User: The surface I want to understand is one face of a Dabb family protein from Actinomycetes: a helix with basic residues, a neighbouring loop that carries a tryptophan, and nearby strand edges. The sequence may be only one domain of the protein. A 90-residue minibinder covers this face.
Target sequence: MSIRHIVLFKFRSGVTWADPRVAEAARMSKSHGQHIDEIQEWWAGPDVYRRDNSYDFAVMGLFADHDALSRYQAHPHHQKGTVLWRELATWIVLDLDEERARQETS
Starting binder, the first template: SEEEIEDVKEYWDAVMRSKPEPSKEKLRQSAETWKKLYPGLSMIEILEIALERAEEALKNAEEEGASEERIKAIKEHVEIFKELLEEEKQ

Backbone model:
């Protein structure tokens, strides 16, 4: 079962995009797709719509199975990203069954 | 590279959307962080992108009829990036 991994980040009080630590953390997260072999697809970027309930940044990945996702989470490159984000943001996680969640669009 | 330039553009667009308190020191530090992350880009190139993105944000805010407070904040960022850019060119 392929897993679609989704993480939404919300900045802690006083943290904004103008914080250079955010630039470093976002770049680290974006680069995971080139450094972690378990990642099959990777998206990372800031929210662009900015409604009242918007989060600030998101990543999304595709993994072959639960074990691949577990190796990603333990990967040193991923842990570098976690270290950078912990003082800047909180985050929530959702992992979907890719094949069952995918819907046709028109 | 083109990809590095797009990453820097994306960052400065996020800064302009978030209405941060204008801080010349923090904006300089963010530009320096990008120089460290992408050593093939110069400080001048990074700040020229920042100015371009801030001017585009100002144009869009004026066209959308944004509040006076929003427009003033964007104008302050434009002026800060101009100052930083002039300092780098000296």
């Amino acid at each position: 079962m392929s897993i679609r991994h989704i993480v939404l980040f919300k900045f802690r009080s006083g943290v904004t995009w103008a914080d250079p630590r955010v630039a470093e953390a976002a770049r680290m997260s974006k680069s995971h797709g080139q450094h972690i072999d378990e990642i099959q697809e990777w998206w990372a970027g800031p929210d662009v719509y900015r409604r009242d309930n918007s989060y600030d940044f998101a990543v999304m990945g595709l993994f072959a199975d639960h074990d691949a996702l577990s190796r990603y989470q333990a990967h040193p490159h991923h842990q570098k990203g976690t270290v950078l984000w912990r003082e800047l943001a909180t985050w929530i996680v959702l992992d979907l069954d890719e094949e069952r969640a995918r819907q046709e669009t028109s | 590279s083109e990809e590095e330039i797009e990453d820097v553009k994306e960052y400065w667009d996020a800064v302009m959307r978030s209405k941060p308190e204008p801080s010349k020191e923090k904006l300089r530090q963010s530009a320096e962080t990008w120089k460290k992350l992408y050593p093939g880009l110069s400080m001048i190139e990074i700040l020229e992108i920042a100015l371009e993105r801030a001017e585009e944000a100002l144009k869009n805010a004026e066209e959308e009829g944004a509040s006076e407070e929003r427009i003033k904040a964007i104008k302050e960022h434009v002026e800060i990036f101009k100052e930083l850019l002039e300092e780098e060119k000296q």
What holds the two together at the outset?

Advisor: Everything here, from the structures to the rankings, is computed; no binding has been measured in an assay. In the model, binder helix 1 does much of the work. Its E10 forms a salt bridge with target K30, its Y11 hydrogen-bonds to the backbone of target W17 and packs on W17 and A23, and its A14 sits against W17 and P46. From helix 2, binder W34 covers target A23 and R27, while the S30 side chain hydrogen-bonds to the backbone of target A18.

User: Binder S18 lies in the loop after helix 1 and only grazes target W17. What does S18->E do?

Advisor: S18->E is predicted to strengthen binding, so this candidate becomes the template. E18 packs on target T16 and W17 and hydrogen-bonds to the W17 backbone. It also comes near target D56, a like charge. The likely reason for the gain is reach: glutamate is longer than serine and still polar.

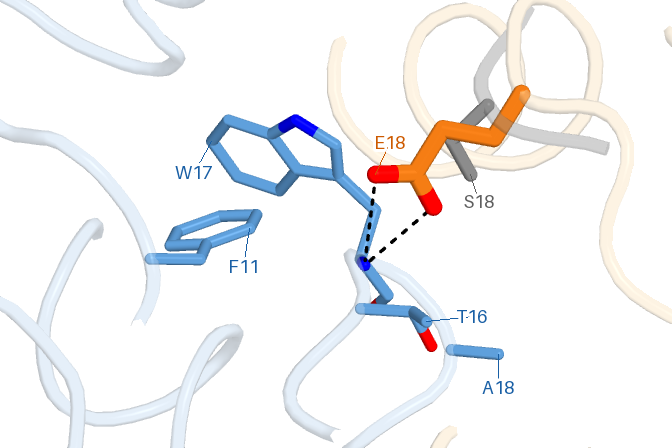
Close-up of S18->E near target F11, T16, W17 and A18, with the old side chain gray, the new one orange and the target blue. These views use one predicted model apiece and draw its polar contacts as dashes; the text counts only contacts that most of the models share.

User: Next, I74->L, in binder helix 4, away from the target?

Advisor: I74->L is predicted to be severely damaging, and the template stays. I74 has no steady target contact to lose, and the model finds no dependable placement for L74. The two side chains are equally greasy and similar in size, so the contacts leave this large drop unexplained.

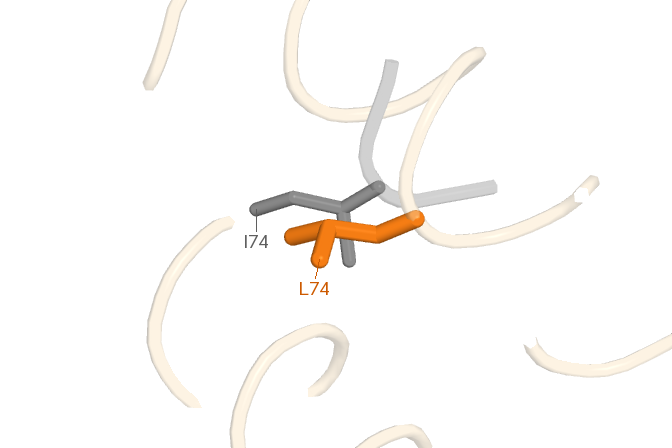
Close-up of I74->L, with no target residue near enough to be drawn.

User: K26 is in binder helix 2, lightly touching target A18 and P20. What about K26->M?

Advisor: K26->M is tolerated, with predicted affinity essentially unchanged, so it is not carried forward. M26 packs on target A18 and D19, where the lysine had only brushed the surface. Perhaps the added contact merely offsets the loss of a positive charge near acidic D19.

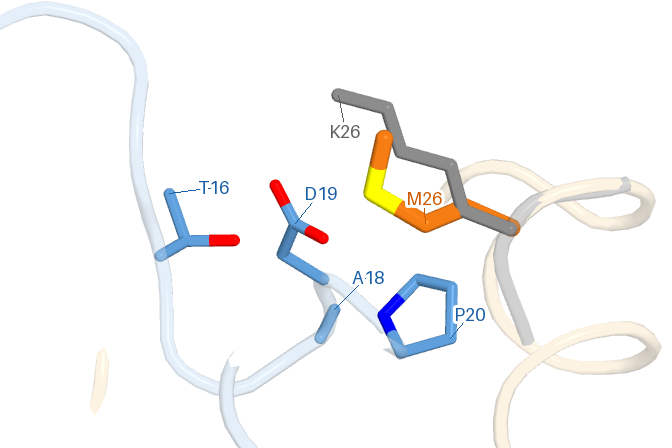
Close-up of K26->M beside target T16, A18, D19 and P20.

User: Now the same K26->M together with P20->Y, in the binder loop that skims target T16?

Advisor: Paired, P20->Y and K26->M raise predicted affinity, and both enter the template. Y20 packs on target T16, and M26 packs on target D19. Since K26->M alone changes little, the gain probably depends on Y20, whose broad aromatic ring offers more surface than proline. P20->Y is not tried alone, however, so the pair may matter.

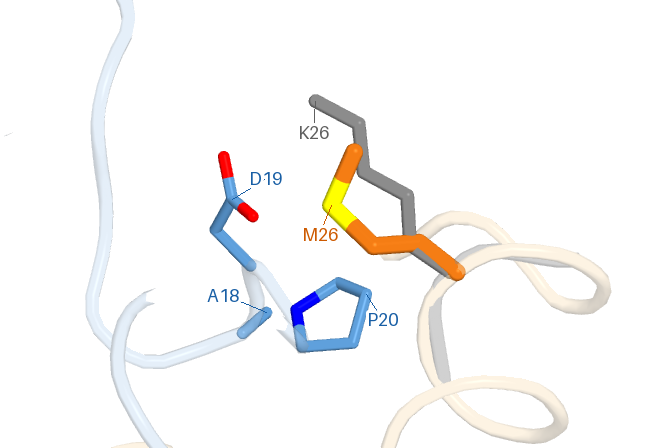
Close-up of K26->M from the paired candidate, beside target A18, D19 and P20.

User: Binder T33, in helix 2, sits lightly against target P20, A23 and E24. Would T33->F fill that space?

Advisor: By the score, T33->F is far inferior to the template, which stays. F33 does pack on target A23, E24 and R27, and binder D7 gains salt bridges with R27 and K30. Yet binder W34 loses its packing on A23. The phenylalanine is probably too bulky for this position, crowding its neighbour.

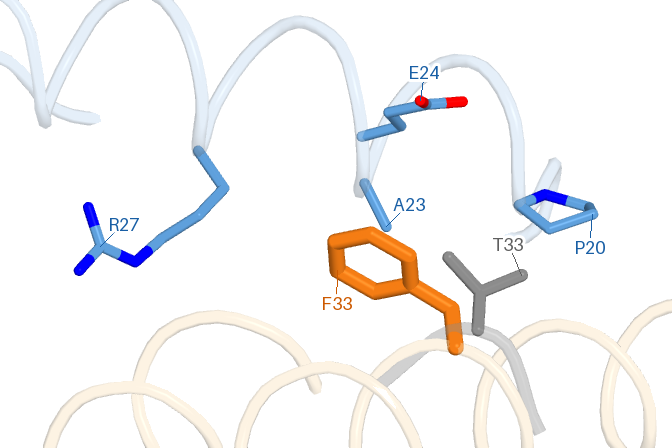
Close-up of T33->F near target P20, A23, E24 and R27.

User: P22, in the binder loop, has no steady target contact. Does P22->F give it one?

Advisor: It does, but P22->F is predicted to weaken binding, and the template is kept. F22 packs on target T16 and A18, and the binder's R17 side chain hydrogen-bonds to the backbone of target D47. Meanwhile, M26 no longer packs on target D19. A large ring may disturb the neighbouring binder contacts, though the evidence for that is thin.

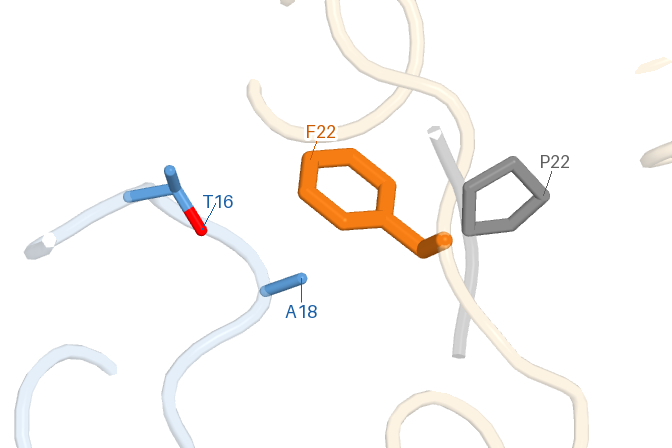
Close-up of P22->F near target T16 and A18.

User: What if two polar contacts change at once: E10->D in helix 1, at the salt bridge with target K30, and S30->K in helix 2, at the A18 backbone?

Advisor: Together, E10->D and S30->K bring a steep fall in predicted affinity, so neither is kept. No reliable pose emerges, which leaves the new contacts unknown. Aspartate keeps the charge but is shorter, while lysine is much larger than serine; either could upset the fit. This candidate cannot separate them.

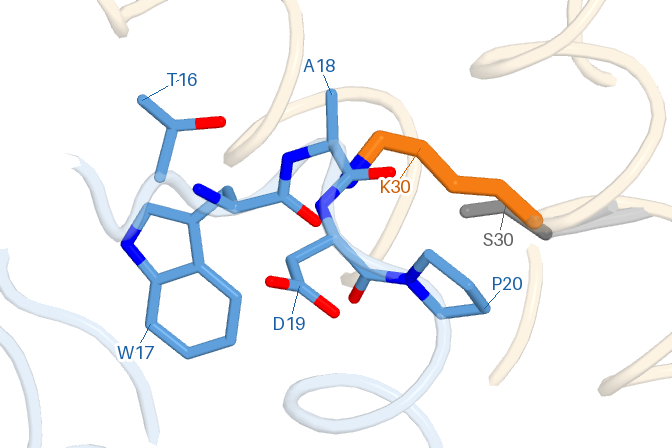
Close-up of S30->K, laid onto the earlier design's pose, near target T16, W17, A18, D19 and P20.

User: And E18->D in the loop with L37->Y in helix 2, where the leucine packs on target R27?

Advisor: The pair E18->D and L37->Y is inferior by the score, and the template holds. D18 still packs on target T16 and W17 and hydrogen-bonds to the W17 backbone. Y37 keeps R27 and adds packing and a hydrogen bond with target E24. The listed contacts look richer, so they do not explain the loss, nor can it be assigned to either substitution.

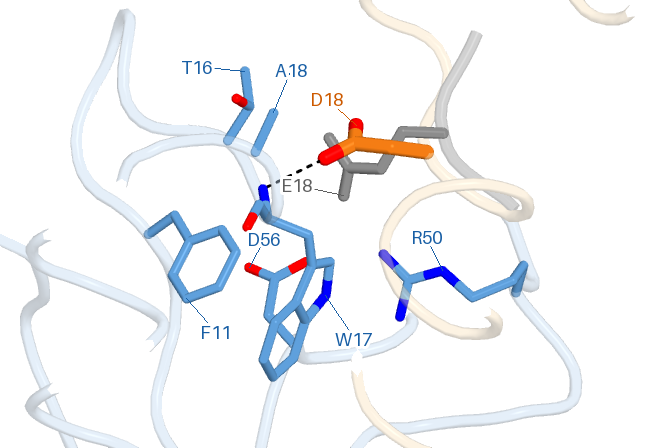
Close-up of E18->D near target F11, T16, W17, A18, R50 and D56.

User: Does T33->F fare differently alongside E21->G, in a binder loop position without steady target contact?

Advisor: With E21->G alongside, T33->F is still damaging, though the predicted drop is smaller than for T33->F alone. The template stands. F33 packs on target A23 and E24, D7 again forms salt bridges with R27 and K30, and this time W34 keeps its hold on A23. Excess bulk at position 33 remains a plausible reason.

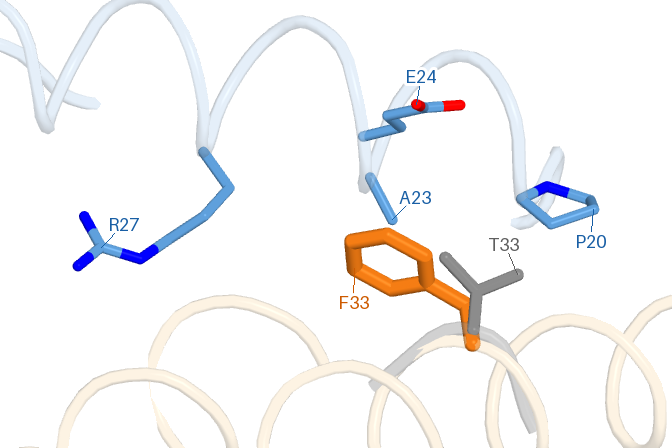
Close-up of T33->F, from the candidate with E21->G, near target P20, A23, E24 and R27.

User: What about T33->F with R70->K, a charge-preserving change in helix 4, off the interface?

Advisor: T33->F with R70->K is predicted to weaken binding greatly, so the template is unchanged. Position 70 has no steady target contact before or after. F33 packs on target A23 and E24, but W34 again loses A23, in keeping with a crowded site. R70->K has no trial of its own, so its share is unknown.

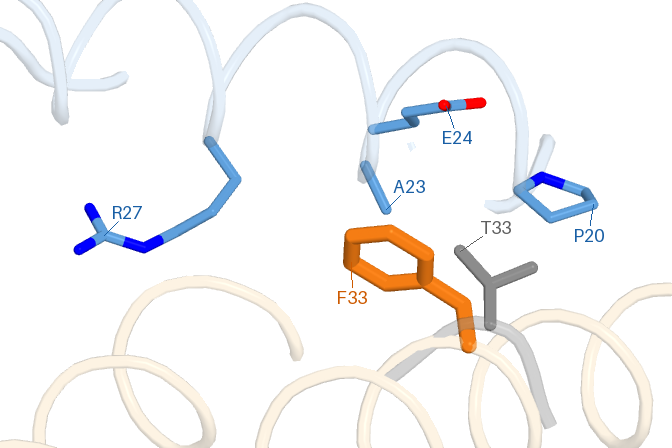
Close-up of T33->F, from the candidate with R70->K, near target P20, A23, E24 and R27.

User: M16 is in helix 1 but has no steady target contact. What does M16->V do?

Advisor: M16->V is neutral by the score, and the template stays. V16 makes no steady target contact either. Binder E18 is no longer close to target D56, but losing that like-charge approach brings no clear benefit. One nonpolar side chain replacing another off the interface probably matters little.

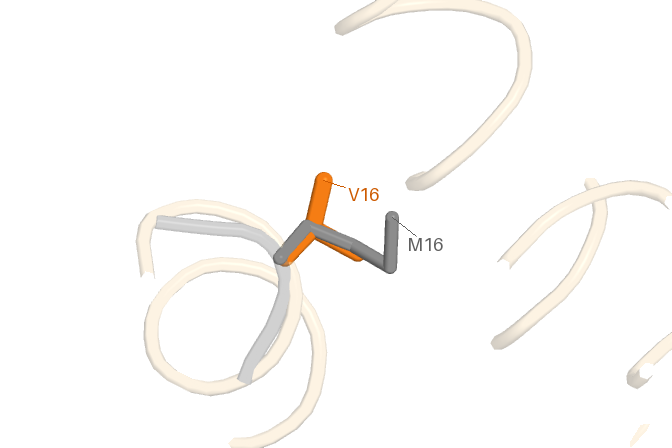
Close-up of M16->V, with no target residue near enough to be drawn.

User: And E21->G by itself?

Advisor: On its own, E21->G leaves predicted affinity about level, so it is not adopted. Neither residue steadily touches the target. Elsewhere, binder P22 packs on target A18 and L37 on target E24, with no clear gain. The glutamate's charge seems to have little to do here.

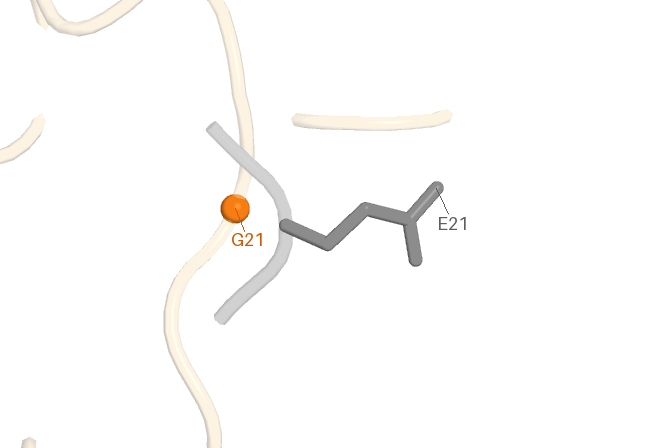
Close-up of E21->G, with no target residue near enough to be drawn.

User: Binder A14 is small and sits against target W17 and P46. Would A14->L grip them better?

Advisor: A14->L is predicted to be highly damaging, and the template remains. L14 packs on the same two residues, W17 and P46. Around it, binder R17 loses its packing on target V48 and comes close to target R50, a like charge. The larger side chain probably does not fit without shifting its surroundings.

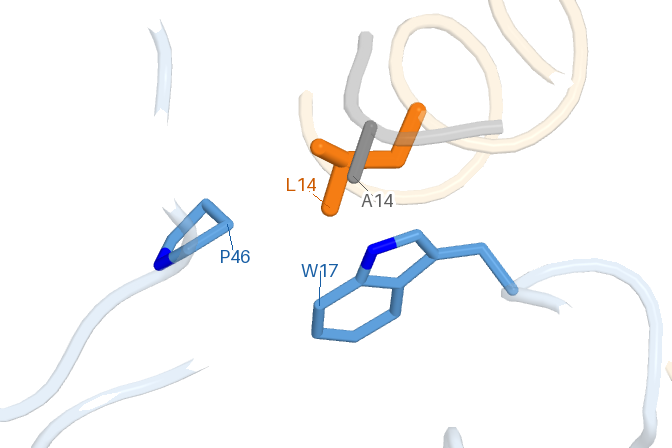
Close-up of A14->L against target W17 and P46.

User: How about two tryptophans in helix 1, E10->W and Y11->W?

Advisor: Predicted affinity drops heavily with E10->W and Y11->W, and neither is retained. W10 packs on target A26, G45, P46 and F57 but cannot form the salt bridge with K30. W11 still packs on W17 and A23 but no longer hydrogen-bonds to the W17 backbone. Lost polar pairing may outweigh the added aromatic surface; the two effects remain entangled.

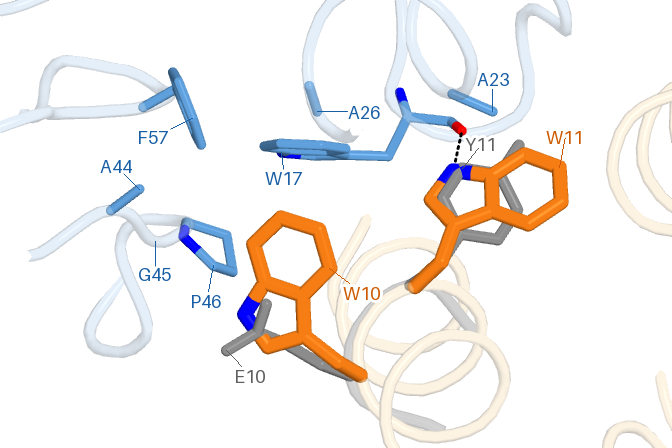
Close-up of E10->W and Y11->W near target W17, A23, A26, A44, G45, P46 and F57.

User: I49->L, in helix 3 and clear of the target?

Advisor: There is no meaningful change in predicted affinity from I49->L, so the template stays. Neither side chain steadily touches the target, and binder E18 moves out of range of target D56 without visible benefit. Similar size and greasiness probably make this an easy exchange.

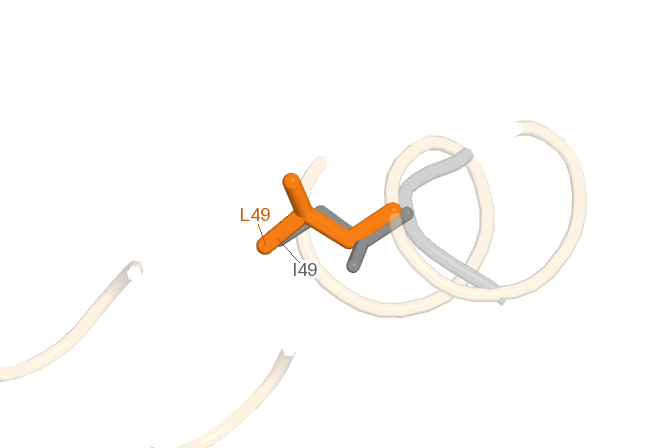
Close-up of I49->L, with no target residue near enough to be drawn.

User: What happens if the charge at position 10 is reversed, with E10->R?

Advisor: E10->R is predicted to be strongly damaging, and the glutamate stays. R10 still packs on target P46 but now sits near K30, another positive charge. Repulsion in place of a salt bridge is the likely reason. Binder D7 does form a salt bridge with K30, but that does not rescue the candidate.

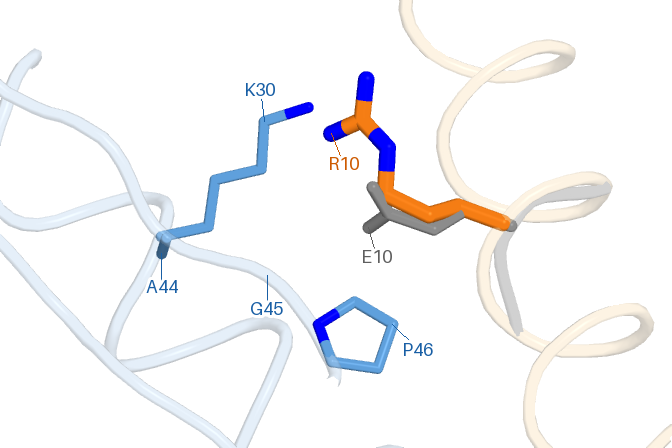
Close-up of E10->R near target K30, A44, G45 and P46.

User: And A14->Y, placing an aromatic ring near target W17 and P46?

Advisor: A14->Y is far inferior by the score and is not carried forward. The model gives no trustworthy pose, so any new contacts are uncertain. As with leucine, the likeliest problem is size: tyrosine is much larger than the alanine that packs there.

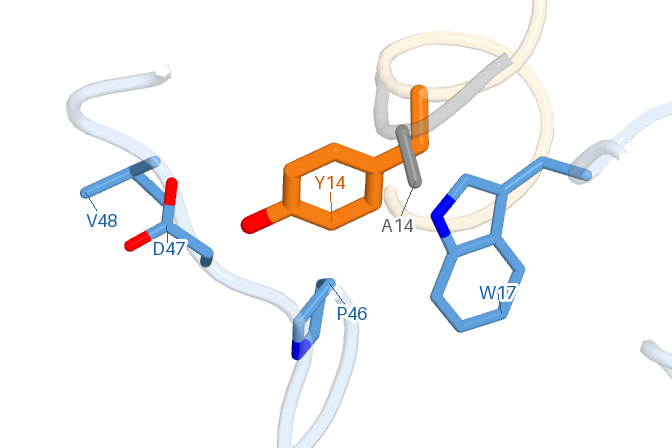
Close-up of A14->Y near target W17, P46, D47 and V48.

User: Which design is best overall, then?

Advisor: The best is the template carrying S18->E, P20->Y and K26->M. Its predicted affinity is far above that of the starting binder, and its interface is modelled with confidence.
Final binder: SEEEIEDVKEYWDAVMREKYEPSKEMLRQSAETWKKLYPGLSMIEILEIALERAEEALKNAEEEGASEERIKAIKEHVEIFKELLEEEKQ

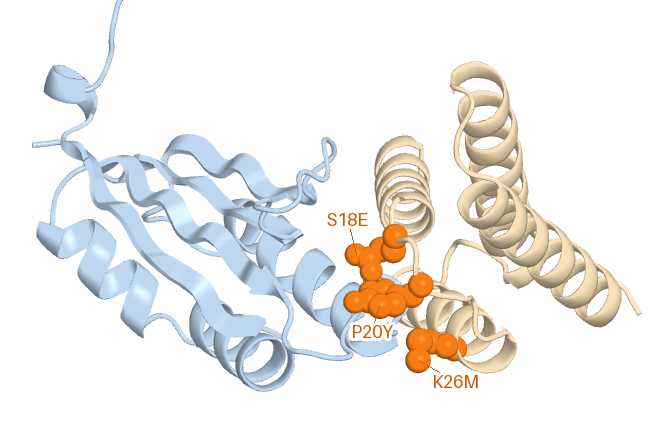
The whole final complex, with the target pale blue, the binder pale orange and the side chains that differ from the start as orange spheres.

User: What does this target want from a binder?

Advisor: The predictions favor an acid at binder position 10, facing target K30. Reversing its charge is damaging by itself, while aspartate and tryptophan fail only in company. Position 14 favors a small side chain against W17 and P46, since both leucine and tyrosine are costly. Position 33 also favors modest size: phenylalanine loses in every setting tried.

In the loop, glutamate at 18 is better than serine beside T16 and W17; aspartate remains unresolved because it came with L37->Y. Tyrosine at 20 looks useful against T16, but only alongside M26, which is neutral alone. A large ring at 22 is best avoided. Y11 and S30 make sensible polar contacts with the W17 and A18 backbones, though neither was tested separately.

Away from the interface, changes at 16, 21 and 49 are tolerated, yet I74->L is not, so distance from the target is no guarantee of safety. Above all, more contact does not reliably mean stronger predicted binding: fit and charge matter too.